Changes to a minibinder against the RelE toxin

The target was the bacterial addiction module toxin RelE: MTLTTLYSGQEYIISALIINRHCLVQEFLLGLDKQSEVQILSLLKRTGDNGPSINGEKFKHLKGKIYELKTRTGVRVLSFFGEGKSLILTHGFFKPSKKKLQFEIGKAAEWEKTYQEHIKTQKKEKR

The starting binder had 63 residues: MMSLFEIFFLLLLFINASKPKEAEKYARYAEDFLKNNKGNLTEEDYKILEKVIKRYEKFIKSQ

In silico complex, binder last:
């Protein structure tokens, strides 16, 4: 598991997970229709430049450490906060049923745990 | 300095905003990335570069 930078904003660095040599967010973005692509790229840019929106319309707390970015076109991208001012994207999907959302939250939570284990290992090696 | 993913992100952002001069800047960064990393790119890197180049060429053709 590694990270790649998607956008270095004025306030936040927006990063994505690389899992088994695949960036799931990148692959998802490449497959979007134009309207969805425009909306999610603009949202990620605003999030990086201004920080996550507190008002919750496009950035919402879901469960534990997992947050959701969403567009009106039905795009959903799950995320968690990393070290410093960073937001780490796990994966994307279209507007889910409640069951599918819980499944996708579970996946993001497992990847967040793996990220935290990697960070602990890096801090131990720096001693 | 810029990751391939960040170059891709900004290139698409400016293509979608219909800003050809800005898009050209990041298309050149993608070309430089290819030149500077020739022989060290993964298959996934080449897939991304192909999609970026095709999208940019289509955009410029439409201008």
């Amino acid at each position: 598991m590694t990270l790649t930078t998607l956008y270095s904003g004025q306030e936040y660095i927006i990063s994505a997970l690389i899992i088994n040599r695949h960036c799931l967010v990148q692959e998802f973005l490449l497959g979007l229709d134009k309207q969805s692509e425009v909306q999610i790229l603009s949202l990620l840019k605003r999030t990086g430049d201004n920080g996550p929106s507190i008002n919750g319309e496009k950035f919402k707390h879901l469960k534990g450490k997992i947050y959701e970015l969403k567009t009106r076109t039905g795009v959903r991208v799950l995320s968690f906060f990393g070290e410093g001012k960073s937001l780490i994207l796990t994966h994307g999907f279209f507007k889910p049923s409640k069951k599918k959302l819980q499944f996708e939250i579970g996946k993001a939570a497992e990847w967040e745990k793996t990220y935290q284990e990697h960070i602990k290992t890096q801090k131990k090696e720096k001693r | 300095m810029m990751s391939l993913f960040e170059i891709f992100f900004l290139l698409l952002l400016f293509i979608n905003a219909s800003k050809p001069k800005e898009a050209e800047k990041y298309a050149r960064y993608a070309e430089d990335f290819l030149k500077n990393n020739k022989g060290n790119l993964t298959e996934e890197d080449y897939k991304i570069l192909e999609k970026v180049i095709k999208r940019y060429e289509k955009f410029i053709k439409s201008q």

The site combined a strand of the target, Thr4 to Ser8, with helical surfaces bearing Leu30, Val38, Leu41 and Leu44 alongside polar Gln26, Glu27, Glu37 and Lys45. The binder's first helix made most of the starting contacts, while its third helix lay beside target Glu27, Leu30 and Glu37. All structures and effects described here were predicted by computer, and none was checked by experiment. Each mutant was compared with the parent sequence, meaning the best design up to that point.

1. The first mutant had histidine in place of Asn16, a first-helix residue that hydrogen-bonded to target Glu37 and rested against Val38. The predicted effect was neutral, and the parent sequence was kept. Histidine made both of the same contacts, which suggests that another polar hydrogen-bond donor could do this job.

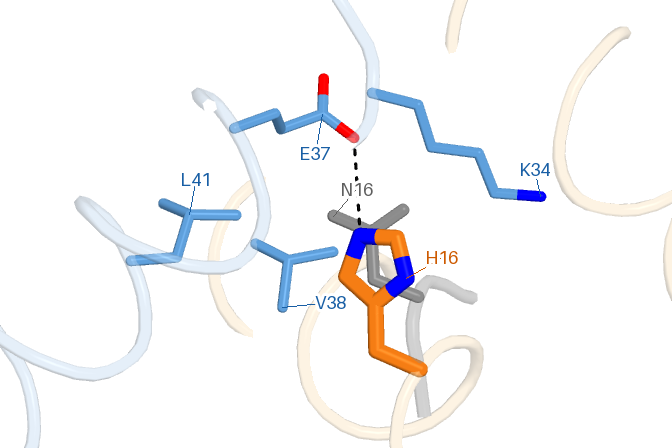
Histidine (orange) in place of binder Asn16 (gray), with target Lys34, Glu37, Val38 and Leu41 in blue. Here and below, any dashes link polar atoms that lie close in one sampled model; the text goes by what most predictions agree on, which may be fewer bonds.

2. Methionine was put in place of Arg55, which reached from the third helix to form a salt bridge with target Glu37. This was predicted to impair binding. Methionine only grazed Glu37, and the loss of the charge pair was the likely cost.

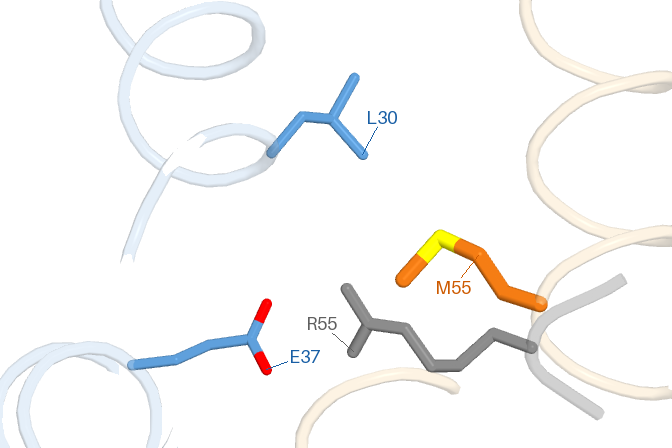
Methionine in place of binder Arg55, with target Leu30 and Glu37.

3. Asparagine went in place of Ile48, a third-helix residue in marginal contact with target Gln26. The calculation favored the change, and it entered the parent sequence. Asn48 lay against target Leu30. A small polar side chain may have fitted this spot better, although that contact alone did not explain the gain.

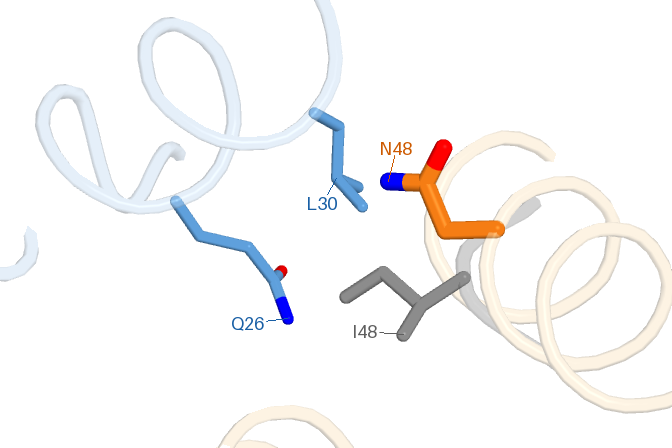
Asparagine in place of binder Ile48, with target Gln26 and Leu30.

4. This mutant combined glutamine in place of Phe9 with aspartate in place of Asn48. Phe9, on the first helix, sat among target Leu6, Tyr7, Leu41, Leu44 and Lys45, while Asn48 touched target Leu30. The predicted effect was strongly negative. No reliable bound arrangement emerged. Removing an aromatic ring from a largely nonpolar pocket was a plausible cause, but the added negative charge may also have contributed.

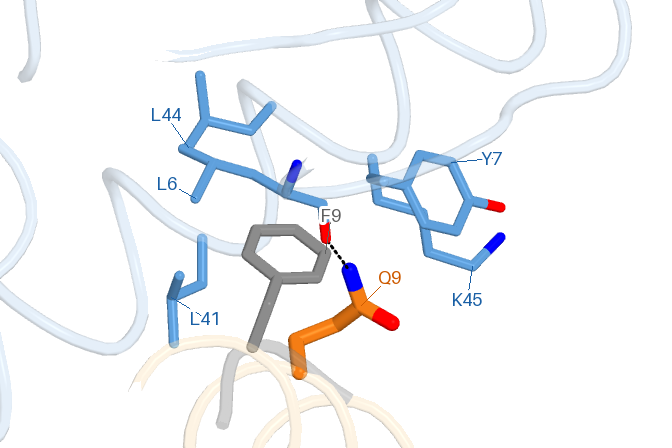
Glutamine in place of binder Phe9, with target Leu6, Tyr7, Leu41, Leu44 and Lys45.

5. Two charges were reversed, with lysine in place of Glu6 and arginine in place of Glu44. On the first helix, Glu6 touched target Leu6 and Tyr7 and hydrogen-bonded to the backbone and side chain of Ser8. On the third, Glu44 hydrogen-bonded to target His22 and lay near the similarly charged Glu27. The pair was expected to hurt binding badly. The binder could not be placed with confidence. Lysine cannot accept hydrogen bonds as glutamate does, so the link to target Ser8 may have failed, though neither change was tested alone.

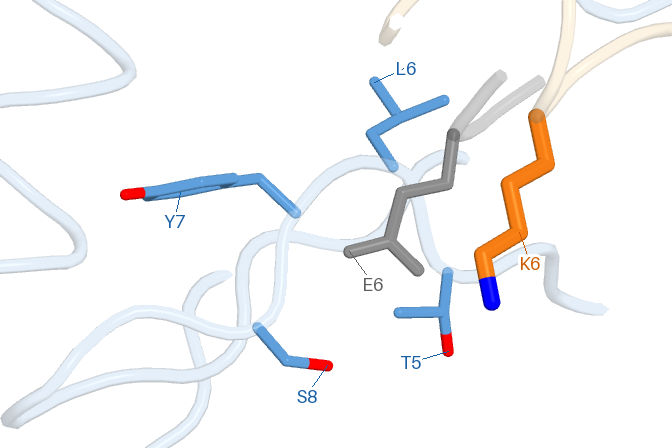
Lysine in place of binder Glu6, with target Thr5, Leu6, Tyr7 and Ser8.

6. Valine was tried in place of Ser3, which hydrogen-bonded to the backbone of target Thr5 from the binder's opening loop. The calculation heavily disfavored it. Valine still touched Thr5 but had no hydroxyl to bond with it. Binder Phe5 also lost contact with target Ile18, as did binder Phe9 with target Lys45, so the serine probably helped to seat the first helix.

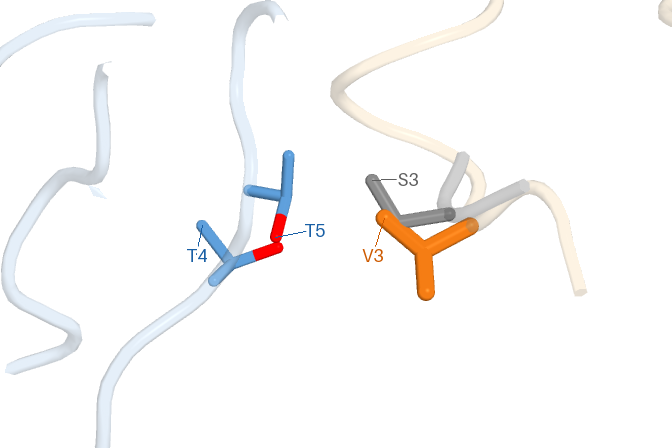
Valine in place of binder Ser3, with target Thr4 and Thr5.

7. Tyrosine in place of Phe9 added a hydroxyl to the ring lodged among target Leu6, Tyr7, Leu41, Leu44 and Lys45. The change was predicted to impair binding severely. Tyrosine kept the packing with Tyr7, Leu41 and Leu44 and hydrogen-bonded to the backbones of Leu41 and Lys45, but it lost Leu6. The pocket seemingly had little tolerance for a longer, more polar side chain, even one that found bonding partners.

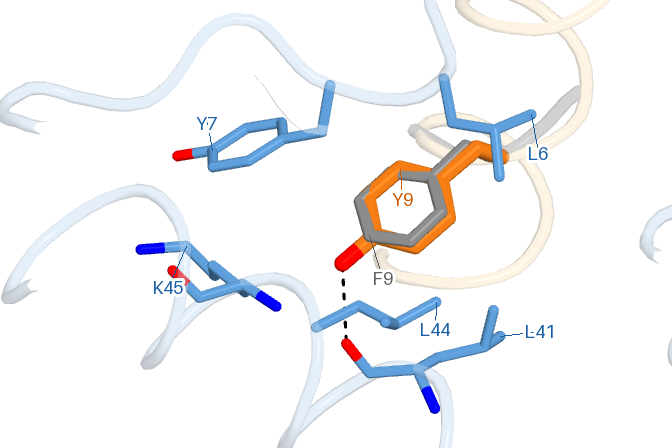
Tyrosine in place of binder Phe9, with target Leu6, Tyr7, Leu41, Leu44 and Lys45.

8. The next mutant carried tryptophan in place of Phe9, in the same pocket, and isoleucine in place of Leu13, which lay one turn along against target Leu41 and Lys45. Together they had a large negative predicted effect. The modelled complex was too uncertain to yield contacts. Tryptophan may have been too bulky, or isoleucine's branch near the backbone may have spoiled the neighboring fit.

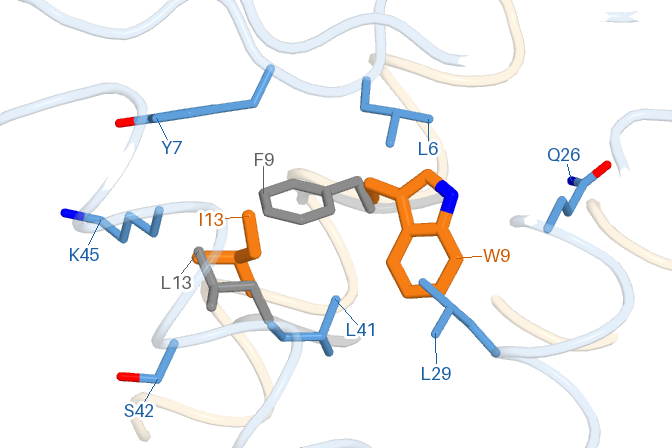
Tryptophan and isoleucine in place of binder Phe9 and Leu13, with target residues including Leu6, Tyr7, Leu41 and Lys45.

9. Leucine in place of Phe8 came together with glutamine in place of Glu44. Phe8 had leaned from the first helix onto target Gln26, and Glu44 had bonded to target His22 close to Glu27. This mutant was predicted to improve binding greatly, and both changes were carried forward. Leu8 only brushed target Gln26, Gln44 only brushed target Glu27, and binder Phe9 lost its contact with target Lys45. Added packing therefore did not explain the gain. Relief of charge repulsion or removal of a bulky ring might have, but the two could not be separated.

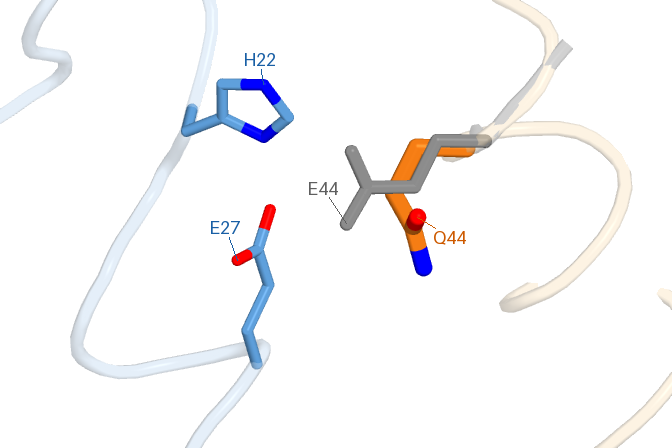
Glutamine in place of binder Glu44, with target His22 and Glu27.

10. Arginine went in place of Leu13, which contacted target Leu41 and Lys45, and glutamate in place of Lys51, which hydrogen-bonded from the third helix to the backbone of target Leu30. The combination was strongly disfavored by the calculation. It gave no trustworthy placement on the target. Either change could have been responsible, since arginine brought positive charge toward a leucine and a lysine, and glutamate could not donate a hydrogen bond to a backbone carbonyl.

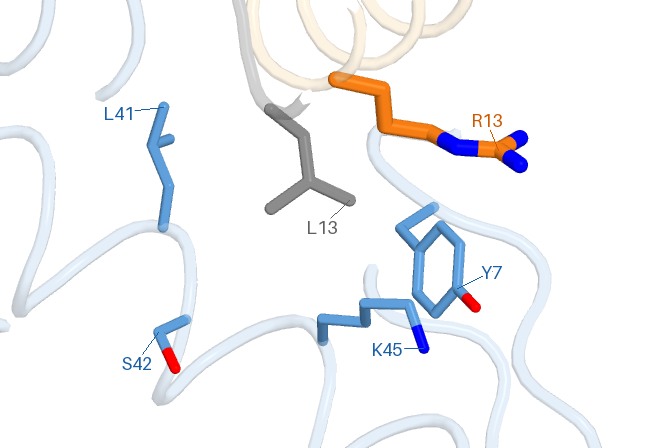
Arginine in place of binder Leu13, overlaid on the parent's pose, with target Tyr7, Leu41, Ser42 and Lys45.

11. Proline was put in place of Phe5, which lay near the start of the first helix against target Thr4, Ile18, Cys23 and Gln26. The predicted effect was positive, and this mutant became the parent sequence. Proline retained only Thr4 and Gln26, while binder Lys51 and Val52 gained packing against target Leu30. Proline is often comfortable in a helix's first turn, and its compact ring may have let the third helix settle closer.

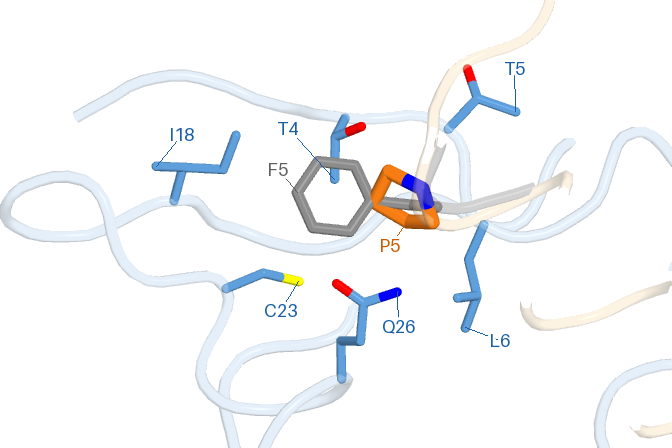
Proline in place of binder Phe5, with target residues including Thr4, Ile18, Cys23 and Gln26.

12. Alanine in place of Phe9 was paired with lysine in place of Val52. Phe9 occupied the pocket between the target's strand and its Leu41, Leu44 and Lys45, and Val52 rested on target Leu30. These changes were expected to hurt binding a great deal. No dependable complex was obtained. An emptied pocket and a charge next to Leu30 were both reasonable explanations.

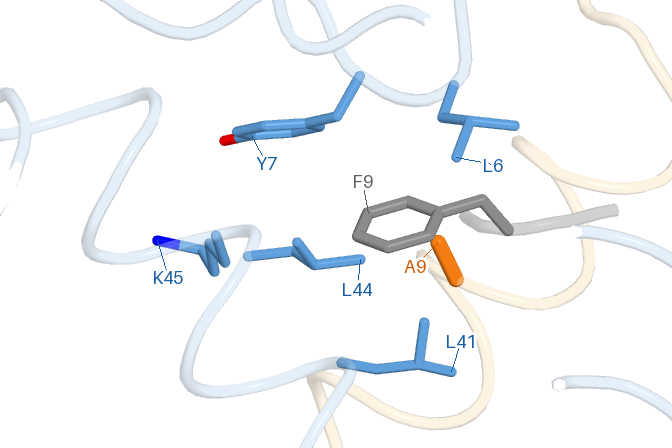
Alanine in place of binder Phe9, with target Leu6, Tyr7, Leu41, Leu44 and Lys45.

13. This mutant had valine in place of Pro5, which touched target Thr4 and Gln26, and phenylalanine in place of Asn16, which bonded to target Glu37 and touched Val38. The calculation disfavored it by a wide margin. Valine added contacts with target Leu6 and Cys23, whereas phenylalanine kept only Val38. The binder shifted, and its Glu6, Leu12 and Lys51 lost interactions with target Tyr7, Leu41 and the Leu30 backbone, respectively. Those scattered losses probably outweighed the extra local packing.

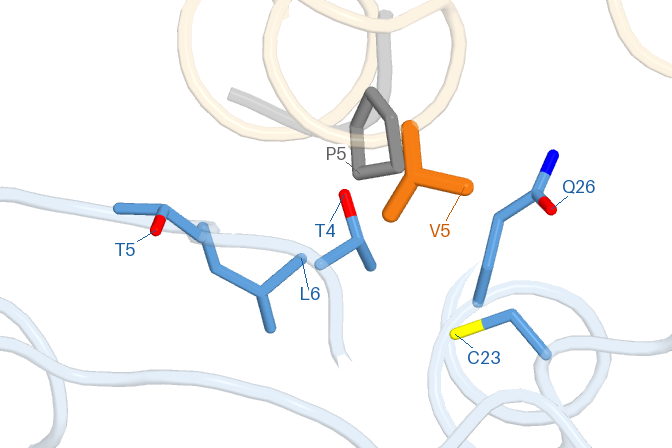
Valine in place of binder Pro5, with target Thr4, Thr5, Leu6, Cys23 and Gln26.

14. Asparagine went in place of Glu6, which lay along target Thr5 to Tyr7 and bonded to Ser8, and arginine in place of Leu12, a first-helix neighbor of target Leu41. The pair was predicted to impair binding. In a shifted pose, Asn6 bonded to target Thr4 and Gln26, and Arg12 formed a salt bridge with target Glu37. Binder Phe9, Leu13 and Phe14 found new contacts, but Ser3 and Pro5 lost theirs. The gains apparently did not make up for the original hold on the target's strand.

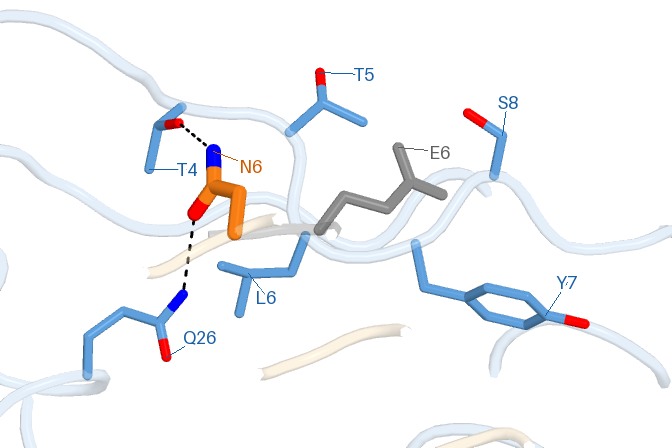
Asparagine in place of binder Glu6, with target Thr4 to Ser8 and Gln26.

15. Tryptophan was tried in place of Asn48, which by now hydrogen-bonded to target Gln26 as well as touching Leu30. Its predicted effect was negative. The ring lay against target Gln26 and Leu29. Binder Gln44 moved from target His22 and Glu27 to Cys23 and Gln26, and binder Pro5 lost target Thr4. A large side chain here seemed to displace its neighbors while giving up a useful hydrogen bond.

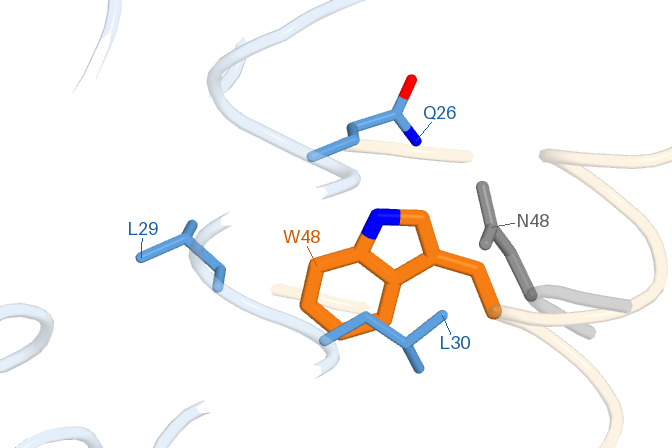
Tryptophan in place of binder Asn48, with target Gln26, Leu29 and Leu30.

16. Glutamate in place of Leu12, which touched target Leu41, accompanied phenylalanine in place of Gln44, which touched target His22 and Glu27. Binding was predicted to be greatly impaired. Glu12 sat near the negative charge of target Glu37, and Phe44 spread over target Gln26, Glu27 and Leu30. Binder Asn48 lost its hold on Gln26 and Leu30, and binder Phe9 lost target Leu6. Repulsion and crowding may both have played a part.

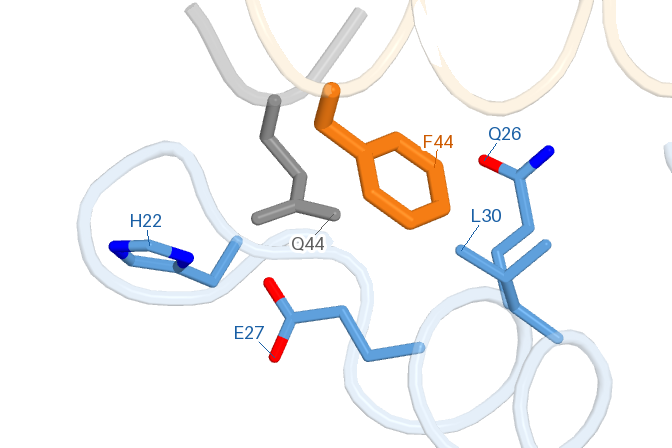
Phenylalanine in place of binder Gln44, with target His22, Gln26, Glu27 and Leu30.

17. Phenylalanine in place of Asn16, the partner of target Glu37 and Val38, was now tested alone. It was expected to hurt binding. The ring touched target Lys34, Glu37, Val38 and Leu41 but could not supply the hydrogen bond. Although new bonds appeared elsewhere, binder Glu6 lost target Tyr7 and the Ser8 backbone, and binder Asn48 lost its bond to target Gln26. Broader contact was apparently a poor trade for these interactions. The penalty was smaller than in mutant 13, suggesting that valine at position 5 had added to the damage there.

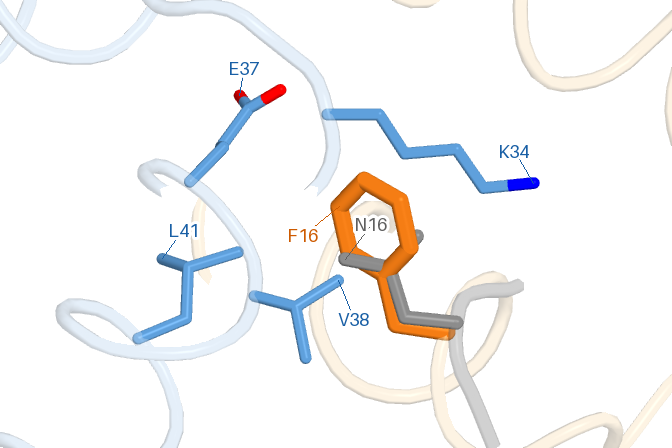
Phenylalanine in place of binder Asn16, with target Lys34, Glu37, Val38 and Leu41.

18. Methionine went in place of Leu8, which scarcely reached target Gln26. The calculation disfavored this change. Methionine made fuller contact with Gln26, and binder Ser3 and Leu12 picked up target Thr4 and Glu37, respectively. However, binder Glu6 lost its packing with target Tyr7 and its hydrogen bonds to Ser8, which probably mattered more.

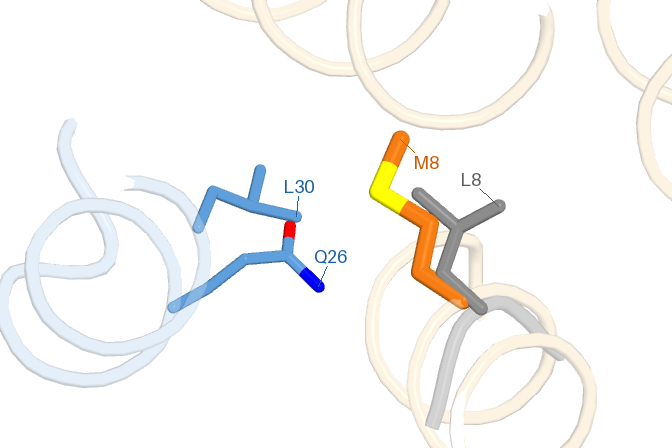
Methionine in place of binder Leu8, with target Gln26 and Leu30.

19. Tryptophan was put in place of Pro5, which rested against target Thr4 and Gln26. The predicted effect was sharply negative. Tryptophan also reached target Ile18 and Cys23, much as phenylalanine had, but binder Glu6, Leu12 and Asn48 lost interactions with target Tyr7, Leu41 and Gln26, respectively. Filling this corner seemed to come at the expense of the fit elsewhere.

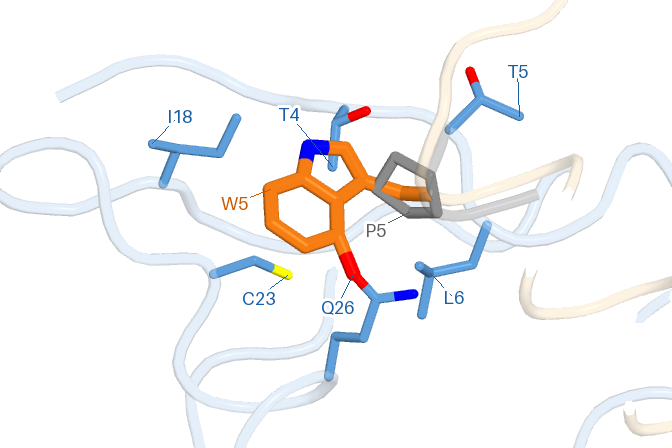
Tryptophan in place of binder Pro5, with target residues including Thr4, Ile18, Cys23 and Gln26.

The best design overall was mutant 11: MMSLPEILFLLLLFINASKPKEAEKYARYAEDFLKNNKGNLTEQDYKNLEKVIKRYEKFIKSQ

It carried proline in place of Phe5, leucine in place of Phe8, glutamine in place of Glu44 and asparagine in place of Ile48. Together these were predicted to improve binding greatly over the start, and the interface was modelled with confidence.

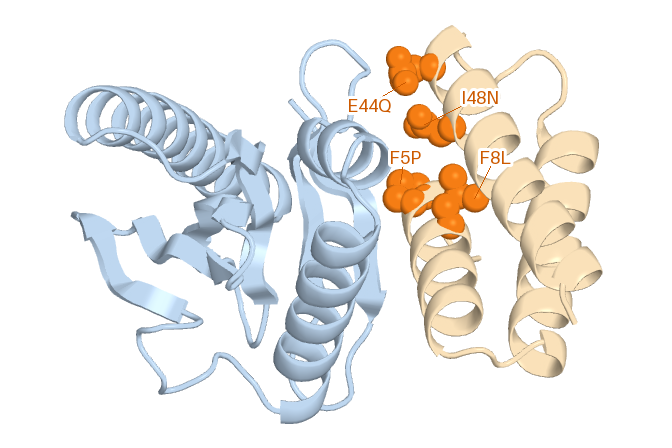
The final complex, with the target in pale blue, the binder in pale orange and the side chains that differ from the start as orange spheres.

The predictions favored a nonpolar center on the binder's first helix, with Phe9 in the pocket formed by target Leu6, Tyr7, Leu41, Leu44 and Lys45, supported by binder leucines at positions 10, 12 and 13. Every mutant that replaced Phe9 fared much worse, although only tyrosine was tested alone. Around that center, the calculation preferred matched polar groups: Ser3 for the backbone of target Thr5, Glu6 for target Ser8, and both Arg55 and an asparagine or histidine at position 16 for target Glu37.

Near target Gln26, Glu27 and Leu30, the predictions favored uncharged side chains of modest size, namely binder Pro5, Asn48 and the jointly introduced Leu8 and Gln44, while binder Lys51 and Val52 held target Leu30. They argued against large aromatic rings at binder positions 5, 16 and 48 and methionine at 8. Less certainly, because the evidence came from paired changes, they also argued against charges at positions 12, 13 and 52. Extra local contact was generally disfavored when it loosened the binder's hold on the target's strand.